Reading a nanobody interface on ribosomal RNA large subunit methyltransferase H

The starting design is a nanobody modelled against a largely helical face of this bacterial enzyme, with all three CDR loops and part of its framework in contact. Every structure here is computed, and every change in binding reflects how a structure predictor rates the interface, not a measurement.

Target: MKHRVCLVGRPSGWAKEAGAEFQKRIGRYAQIECVHLREEAKVEDELINQCERGWWSICLDPQGKSHTTEEWKNEWEKLERAGHTRLVWMIGGANGFSKGFRARCHAVRAMGPQTLSHDLALVVLLEQIYRLESWRAGHPYHRA

Starting nanobody: EVQLVESGGGLVQAGGSLRLSCVASGITSPNDVMAWYRQPPGNERDWVATILLGRTVYADSVKGRFTVSRDNAKNTLYLQMNSLEPEDTATYYCWDYHRKIWGQGTLVTVSS

Here is the predicted structure of the unmutated complex.
Amino acid sequence: MKHRVCLVGRPSGWAKEAGAEFQKRIGRYAQIECVHLREEAKVEDELINQCERGWWSICLDPQGKSHTTEEWKNEWEKLERAGHTRLVWMIGGANGFSKGFRARCHAVRAMGPQTLSHDLALVVLLEQIYRLESWRAGHPYHRA
Amino acid sequence: EVQLVESGGGLVQAGGSLRLSCVASGITSPNDVMAWYRQPPGNERDWVATILLGRTVYADSVKGRFTVSRDNAKNTLYLQMNSLEPEDTATYYCWDYHRKIWGQGTLVTVSS
């Protein structure tokens, strides 16, 4: 799997440090990169421009479907069988995403029962990616 | 399967303290991402705090007053609540981000 995380804005000190640690851990099992975009009026157009041909796009939004870790693993296995091995994850700024932008993504998913702060959403997402990639590789980090 | 049970709620006067417990039954991990939420009477559940790989993150309304800790030997998540205010009156829930399960809740009432 190759992961691209597109974040509108920049993480604070604690989230930057935690995020860097998870990126390093994920890098043992998969490719990962983080892209930071400025929060401005046309940011959704720039997010679409960050998507390249062949990326499966996931918009993180509290209106999205919520998955358990096991449900995520099953979905990733289905995506791989269908030839989708490049995932782009999109975390919005303070104003979230428009309905039109969400409709253009392949999937819309929630990371918790309500909107997480920008920093918490980033770190929770990266931990979830690490948990899934390490589990797929047979590492005992996740205990199901 | 994992089940979560909160306890430690009760009636307390403003300025007082309580410690809530969330006991997990079943197999859990110190790596599990856990949170506290609260639901004031007649309102939606609000996020209180999250623990993730030994880091704790708090809602602005509780920073400096509330502390989350974890005892892995007892499979227990704690919420220490100090300097309680009437606005802290709510049912408090723990949440497991990976299994998408709630506890049953424990009621905290703060009188003026």

Numbering runs sequentially along each chain, not by an antibody scheme. CDR1 lies near target Arg131 and Tyr141, CDR2 covers Trp14, Ala18, Phe22 and Val123, and CDR3 reaches Thr69. Framework residues rest on target Pro113 and Leu120. Substitutions are always in the nanobody, and each trial is compared with the baseline, the best design so far.

Trial 1. What does L52W + H98E + K100H do? Leu52 sits against target Phe22, Val123 and Val124, His98 hydrogen-bonds to Thr69 and Arg131, and Lys100 to Ser66.

Result: Predicted binding is sharply reduced, and the model cannot place the nanobody reliably. Tryptophan may crowd the hydrophobic patch, but any of the substitutions could be responsible.

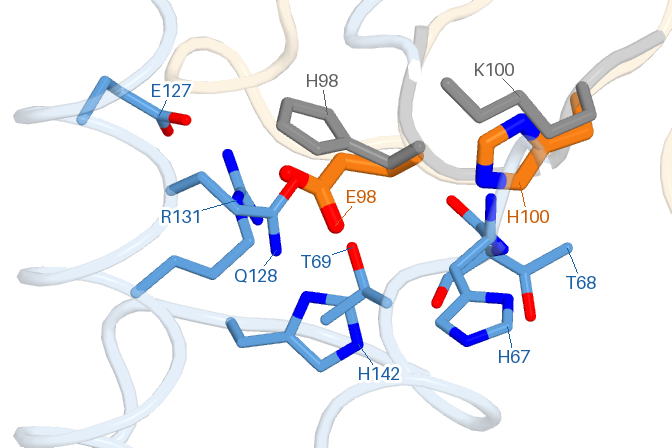
K100H and H98E overlaid on the baseline pose near Thr68, Thr69 and Arg131, with old side chains gray, new ones orange and target residues blue. Throughout, dashed lines are the polar contacts of just the one model drawn; some don't hold up in repeat predictions, and the text doesn't count them.

Trial 2. How does L52A + L53P + R99S fare? Both CDR2 leucines touch target Phe22, Leu53 also meets Tyr141, and Arg99 grazes Thr68 and Arg143.

Result: The variant ranks far worse, with no dependable pose. Alanine probably covers too little hydrophobic surface, and proline may distort the loop.

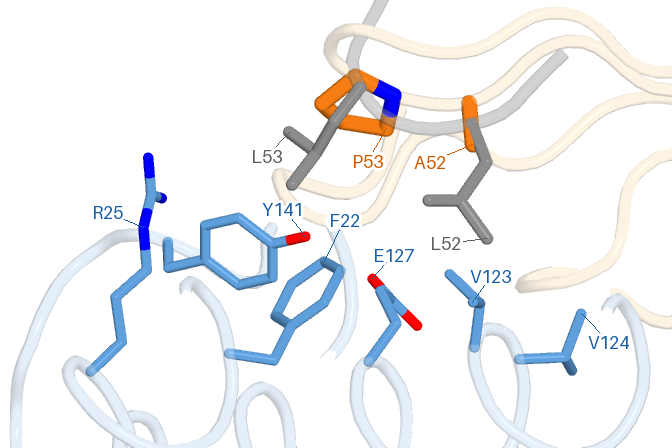
L52A and L53P overlaid on the baseline pose beside target Phe22, Val123 and Tyr141.

Trial 3. What about N31D + L53M + R99Q? Asn31 bonds through its backbone to target Arg131, it and Leu53 lean on Tyr141, and Arg99 is peripheral.

Result: Predicted affinity decreases. Asp31 and Met53 keep the old contacts, while nanobody Ser29 leaves target Arg143 and Lys100 loses its bond to Ser66. The cause remains unclear.

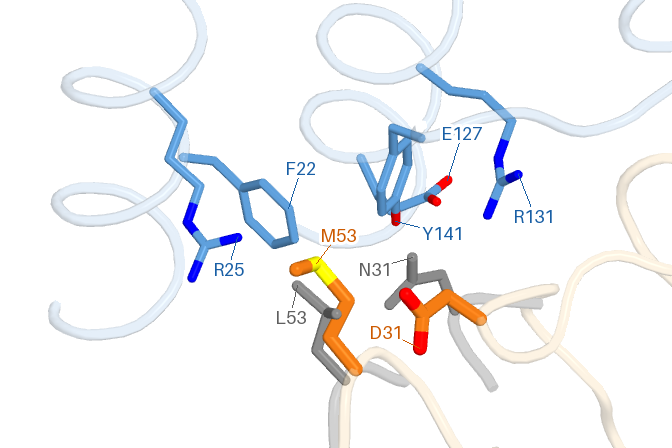
N31D and L53M near target Phe22, Arg131 and Tyr141.

Trial 4. What follows from L52P + Y97F? Leu52 covers the target's Phe22 patch, while Tyr97 only brushes Met111, Gly112, Leu116 and Leu120.

Result: By the model, the variant is much less likely to bind, and its placement is uncertain. Proline is the likelier culprit, since it removes a packed leucine and constrains the backbone.

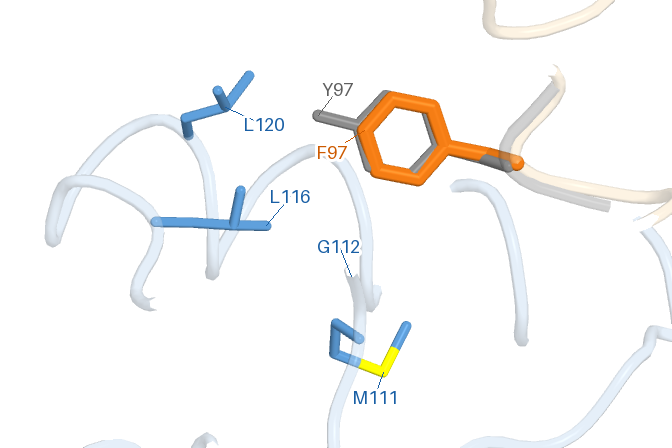
Y97F overlaid on the baseline pose beside target Met111, Gly112 and Leu116.

Trial 5. What happens with N31M + D32K + R55N? Asn31 touches target Tyr141, Asp32 forms a salt bridge with Arg131, and Arg55 lies on Ala18.

Result: The set is predicted to impair binding severely, leaving no trustworthy pose. Lys32 would bring positive charge toward target Arg131, a plausible source of repulsion.

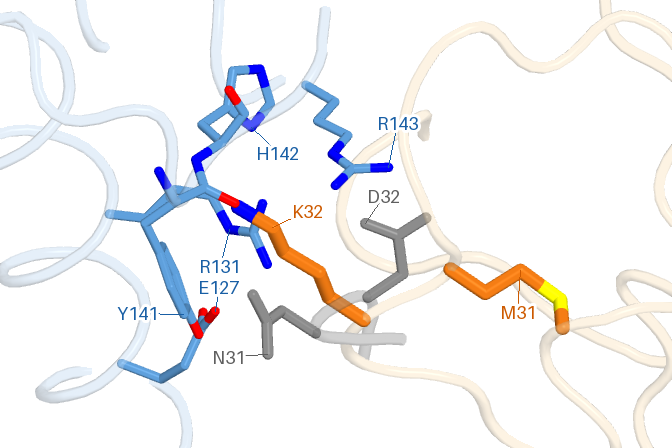
N31M and D32K overlaid on the baseline pose near target Arg131 and Tyr141.

Trial 6. How does D32N + Y97F compare? Asp32 pairs with target Arg131, and Tyr97 skims the surface around Met111.

Result: Predicted binding is improved, and this becomes the baseline. Asn32 hardly touches Arg131, while Phe97 settles onto Met111, Gly112 and Leu116. Removing the hydroxyl probably suits this nonpolar surface, though either substitution could carry the gain. The Ser29 and Lys100 contacts lost in trial 3 go here too, so they seem dispensable.

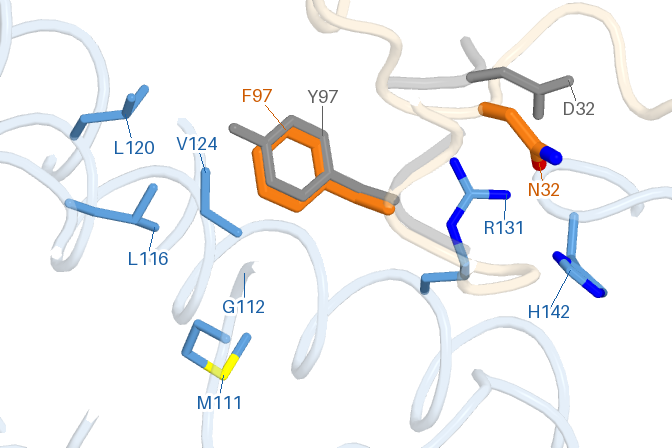
Y97F and D32N with target Met111, Gly112, Leu116 and Arg131.

Trial 7. What does L52F + H98F do? Leu52 now touches target Phe22, Val123 and Glu127, and His98 hydrogen-bonds to Thr69, Glu127 and Arg131.

Result: The pair ranks worse. The nanobody shifts, Phe52 lands on target Ala18 and Glu21, and the hydrogen bonds of both position 98 and Asn31 disappear. Phenylalanine's side chain cannot replace histidine's polar contacts, and may be too bulky at 52.

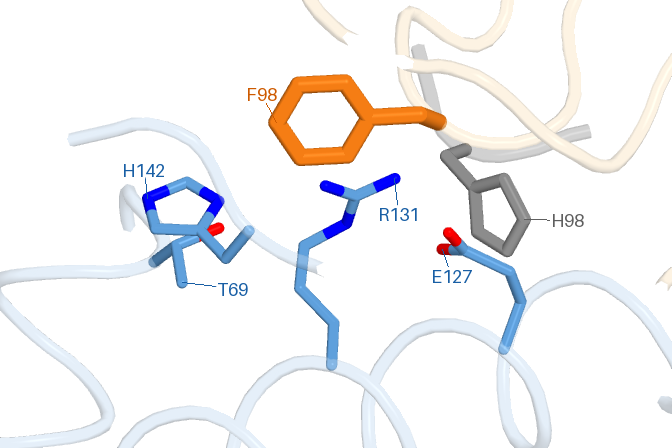
H98F near target Thr69, Glu127 and Arg131, with the baseline overlaid on the variant's pose.

Trial 8. What about L52P + L53S + H98N? The leucines share target Phe22, Leu53 also reaches Arg25 and Tyr141, and His98 links Thr69 to Arg131.

Result: Predicted affinity decreases steeply, and no convincing pose emerges. Losing both leucines probably strips CDR2 of its hydrophobic grip, obscuring any effect of Asn98.

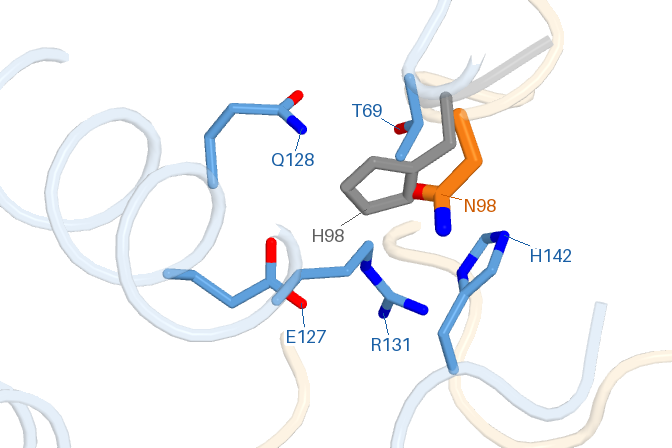
H98N overlaid on the baseline pose among target Thr69, Glu127 and Arg131.

Trial 9. How does T50W + R55Y + V57L fare? These CDR2 residues rest on target Leu120, Ala18 and Trp14, respectively.

Result: Predicted binding is reduced. Trp50 spreads over target Leu116, Leu120 and Val124, and Tyr55 and Leu57 both touch Trp14. However, nanobody Trp47 loses Leu120, and Phe97 loses Gly112 and Leu116. The added bulk seems to displace existing packing.

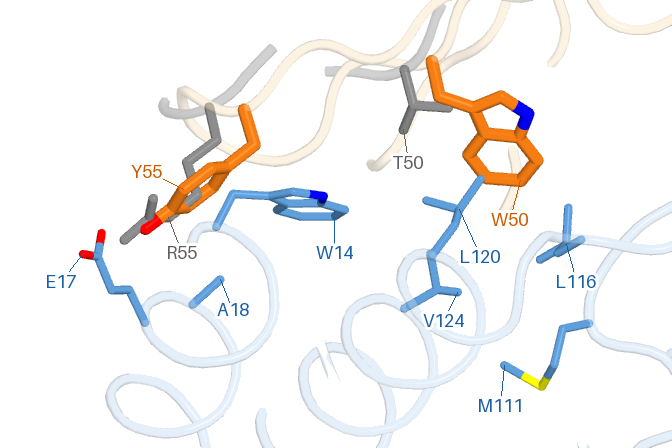
R55Y and T50W against target Trp14, Ala18, Leu116 and Leu120.

Trial 10. What follows from R55F + H98Y? Arg55 lies on target Ala18, and His98 bonds to Thr69, Glu127 and Arg131.

Result: The model finds this variant less likely to bind. Phe55 stays on Ala18. Tyr98 keeps the backbone bond to Thr69 but trades the histidine's other bonds for one to target His142, and Phe97 slips off Met111 and Gly112. The larger ring at 98 may unsettle CDR3.

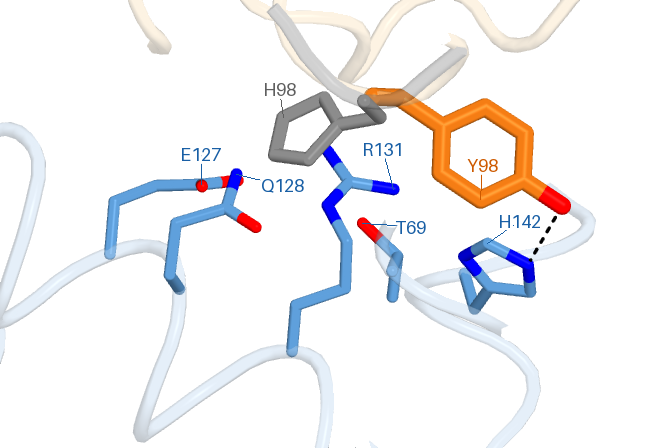
H98Y near target Thr69, Arg131 and His142.

Trial 11. What happens with S29T + V33I + T50V? Ser29 bonds to the backbone of target His142, Val33 touches Glu127, and Thr50 touches Leu120.

Result: The variant ranks much worse. Thr29 loses the bond, Ile33 adds target Val124, and Val50 keeps Leu120. Nanobody Asn31 stops packing on Tyr141, and Arg55 leaves Ala18. These modest changes do not readily explain so large a drop.

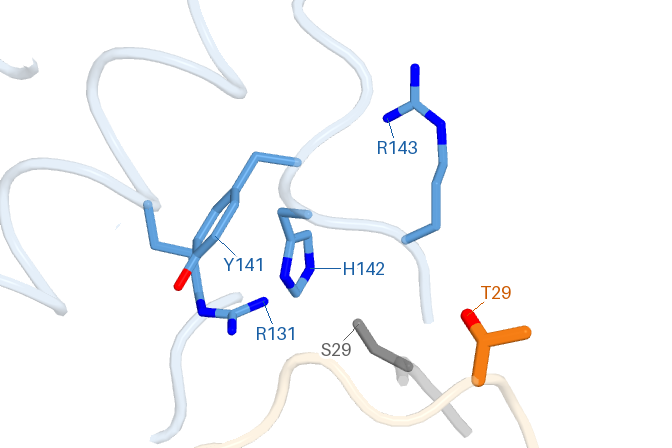
S29T beside target His142 and Arg143.

Trial 12. How does S29D + N32Q + R55N compare? Ser29 bonds to target His142, Asn32 grazes Arg131, and Arg55 covers Ala18.

Result: The combination is predicted to impair binding. Asp29 gains a salt bridge to target Arg131 and a bond to the Arg143 backbone, Gln32 remains marginal, and Asn55 nearly loses Ala18. The new polar contacts may not repay that lost coverage.

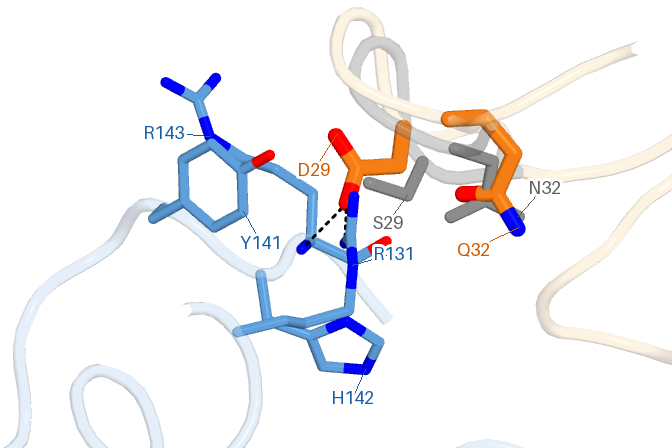
S29D and N32Q near target Arg131 and Arg143.

Trial 13. What does S29I + P30S + R55F do? Ser29 bonds to target His142, Pro30 makes no consistent contact, and Arg55 sits on Ala18.

Result: Predicted affinity increases, making this the baseline. Ile29 has no stable partner, Ser30 brushes target Arg143, and Phe55 lies on Ala18, while His98 drops its bond to Glu127. A nonpolar ring may suit alanine better, or CDR1 may sit more comfortably. Phe55 also appeared in trial 10, so it guarantees nothing alone.

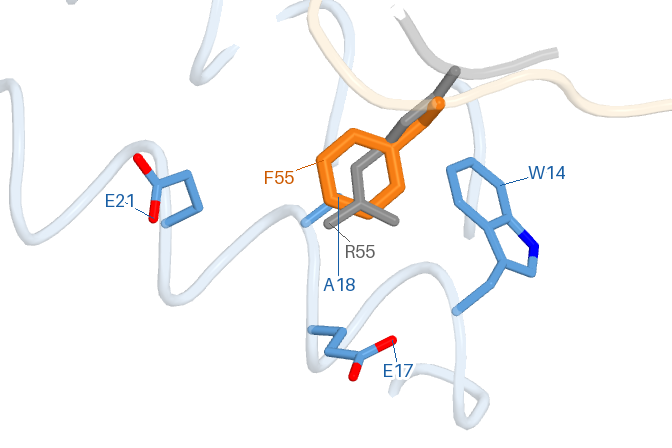
R55F beside target Trp14, Ala18 and Glu21.

Trial 14. What about N32D + H98F? Asn32 lightly touches target Arg131, and His98 bonds to Thr69 and Arg131.

Result: Predicted binding is greatly reduced, although Asp32 restores the salt bridge. Phe98 keeps the backbone bond but loses the side-chain bonds and turns to target Met111, Val124 and Gln128, while Phe97 leaves Val124. The neighbouring rings may compete for space.

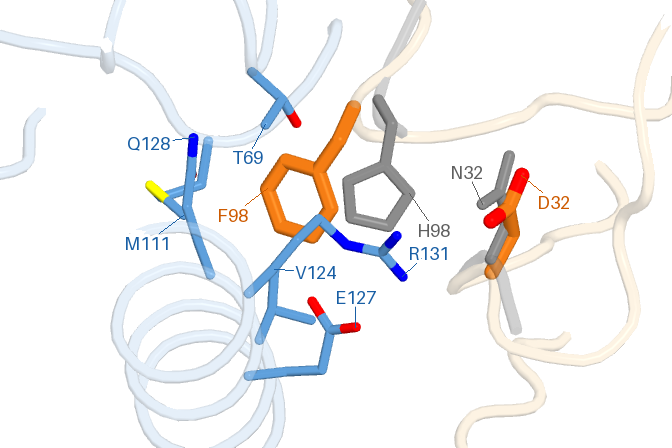
H98F and N32D with target Thr69, Met111, Val124 and Arg131.

Trial 15. How does N32D + V33I + R99N fare? Asn32 skims target Arg131, Val33 meets Glu127, and Arg99 brushes Thr68 and Ala144.

Result: This variant ranks far worse. The salt bridge forms again, and Asn99 stays peripheral. Ile33 reaches target Val124 as Phe97 loses it, suggesting crowding. Ile33 and Asp32 each featured in another large drop, but neither is tested alone.

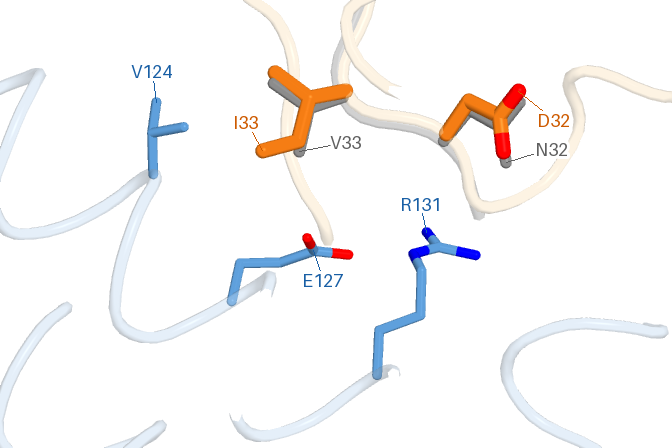
V33I and N32D near target Val124, Glu127 and Arg131.

The best design comes from trial 13 and carries S29I + P30S + D32N + Y97F + R55F. It ranks far better than the start, with a confidently predicted interface.

Final nanobody: EVQLVESGGGLVQAGGSLRLSCVASGITISNNVMAWYRQPPGNERDWVATILLGFTVYADSVKGRFTVSRDNAKNTLYLQMNSLEPEDTATYYCWDFHRKIWGQGTLVTVSS

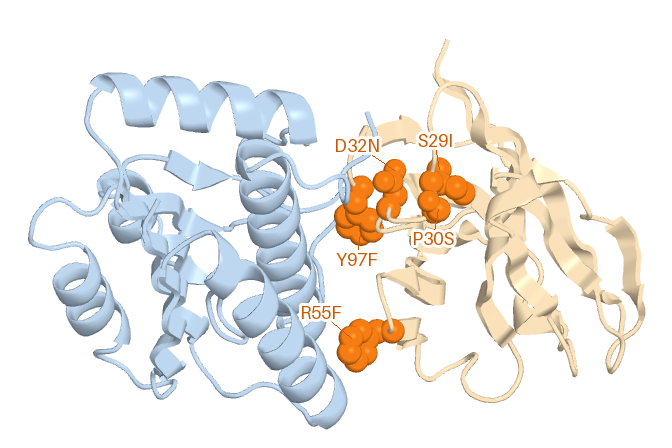
The final complex, with the target pale blue, the nanobody pale orange and the substituted side chains as orange spheres.

The predictions favor a snug hydrophobic interface with well-placed polar anchors, though no substitution was tested singly. Keep nanobody Leu52 and Leu53 on target Phe22, and Phe97 on Gly112, Leu116 and Val124. Keep His98 bonded to target Thr69 and Arg131, and Asn31 against Arg131 and Tyr141. Every variant replacing either leucine, His98 or Asn31 ranks worse. Phenylalanine is accommodated at 55, over target Ala18. The untested framework residues Tyr37, Trp47 and Trp102 complete the contact around target Pro113 and Leu120.

The model's preferences argue against proline in place of the CDR2 leucines and against extra bulk at nanobody positions 33, 50, 52 and 98. They also lean toward neutral asparagine at 32: a salt bridge to target Arg131 looks attractive, but no variant that adds one improves predicted binding.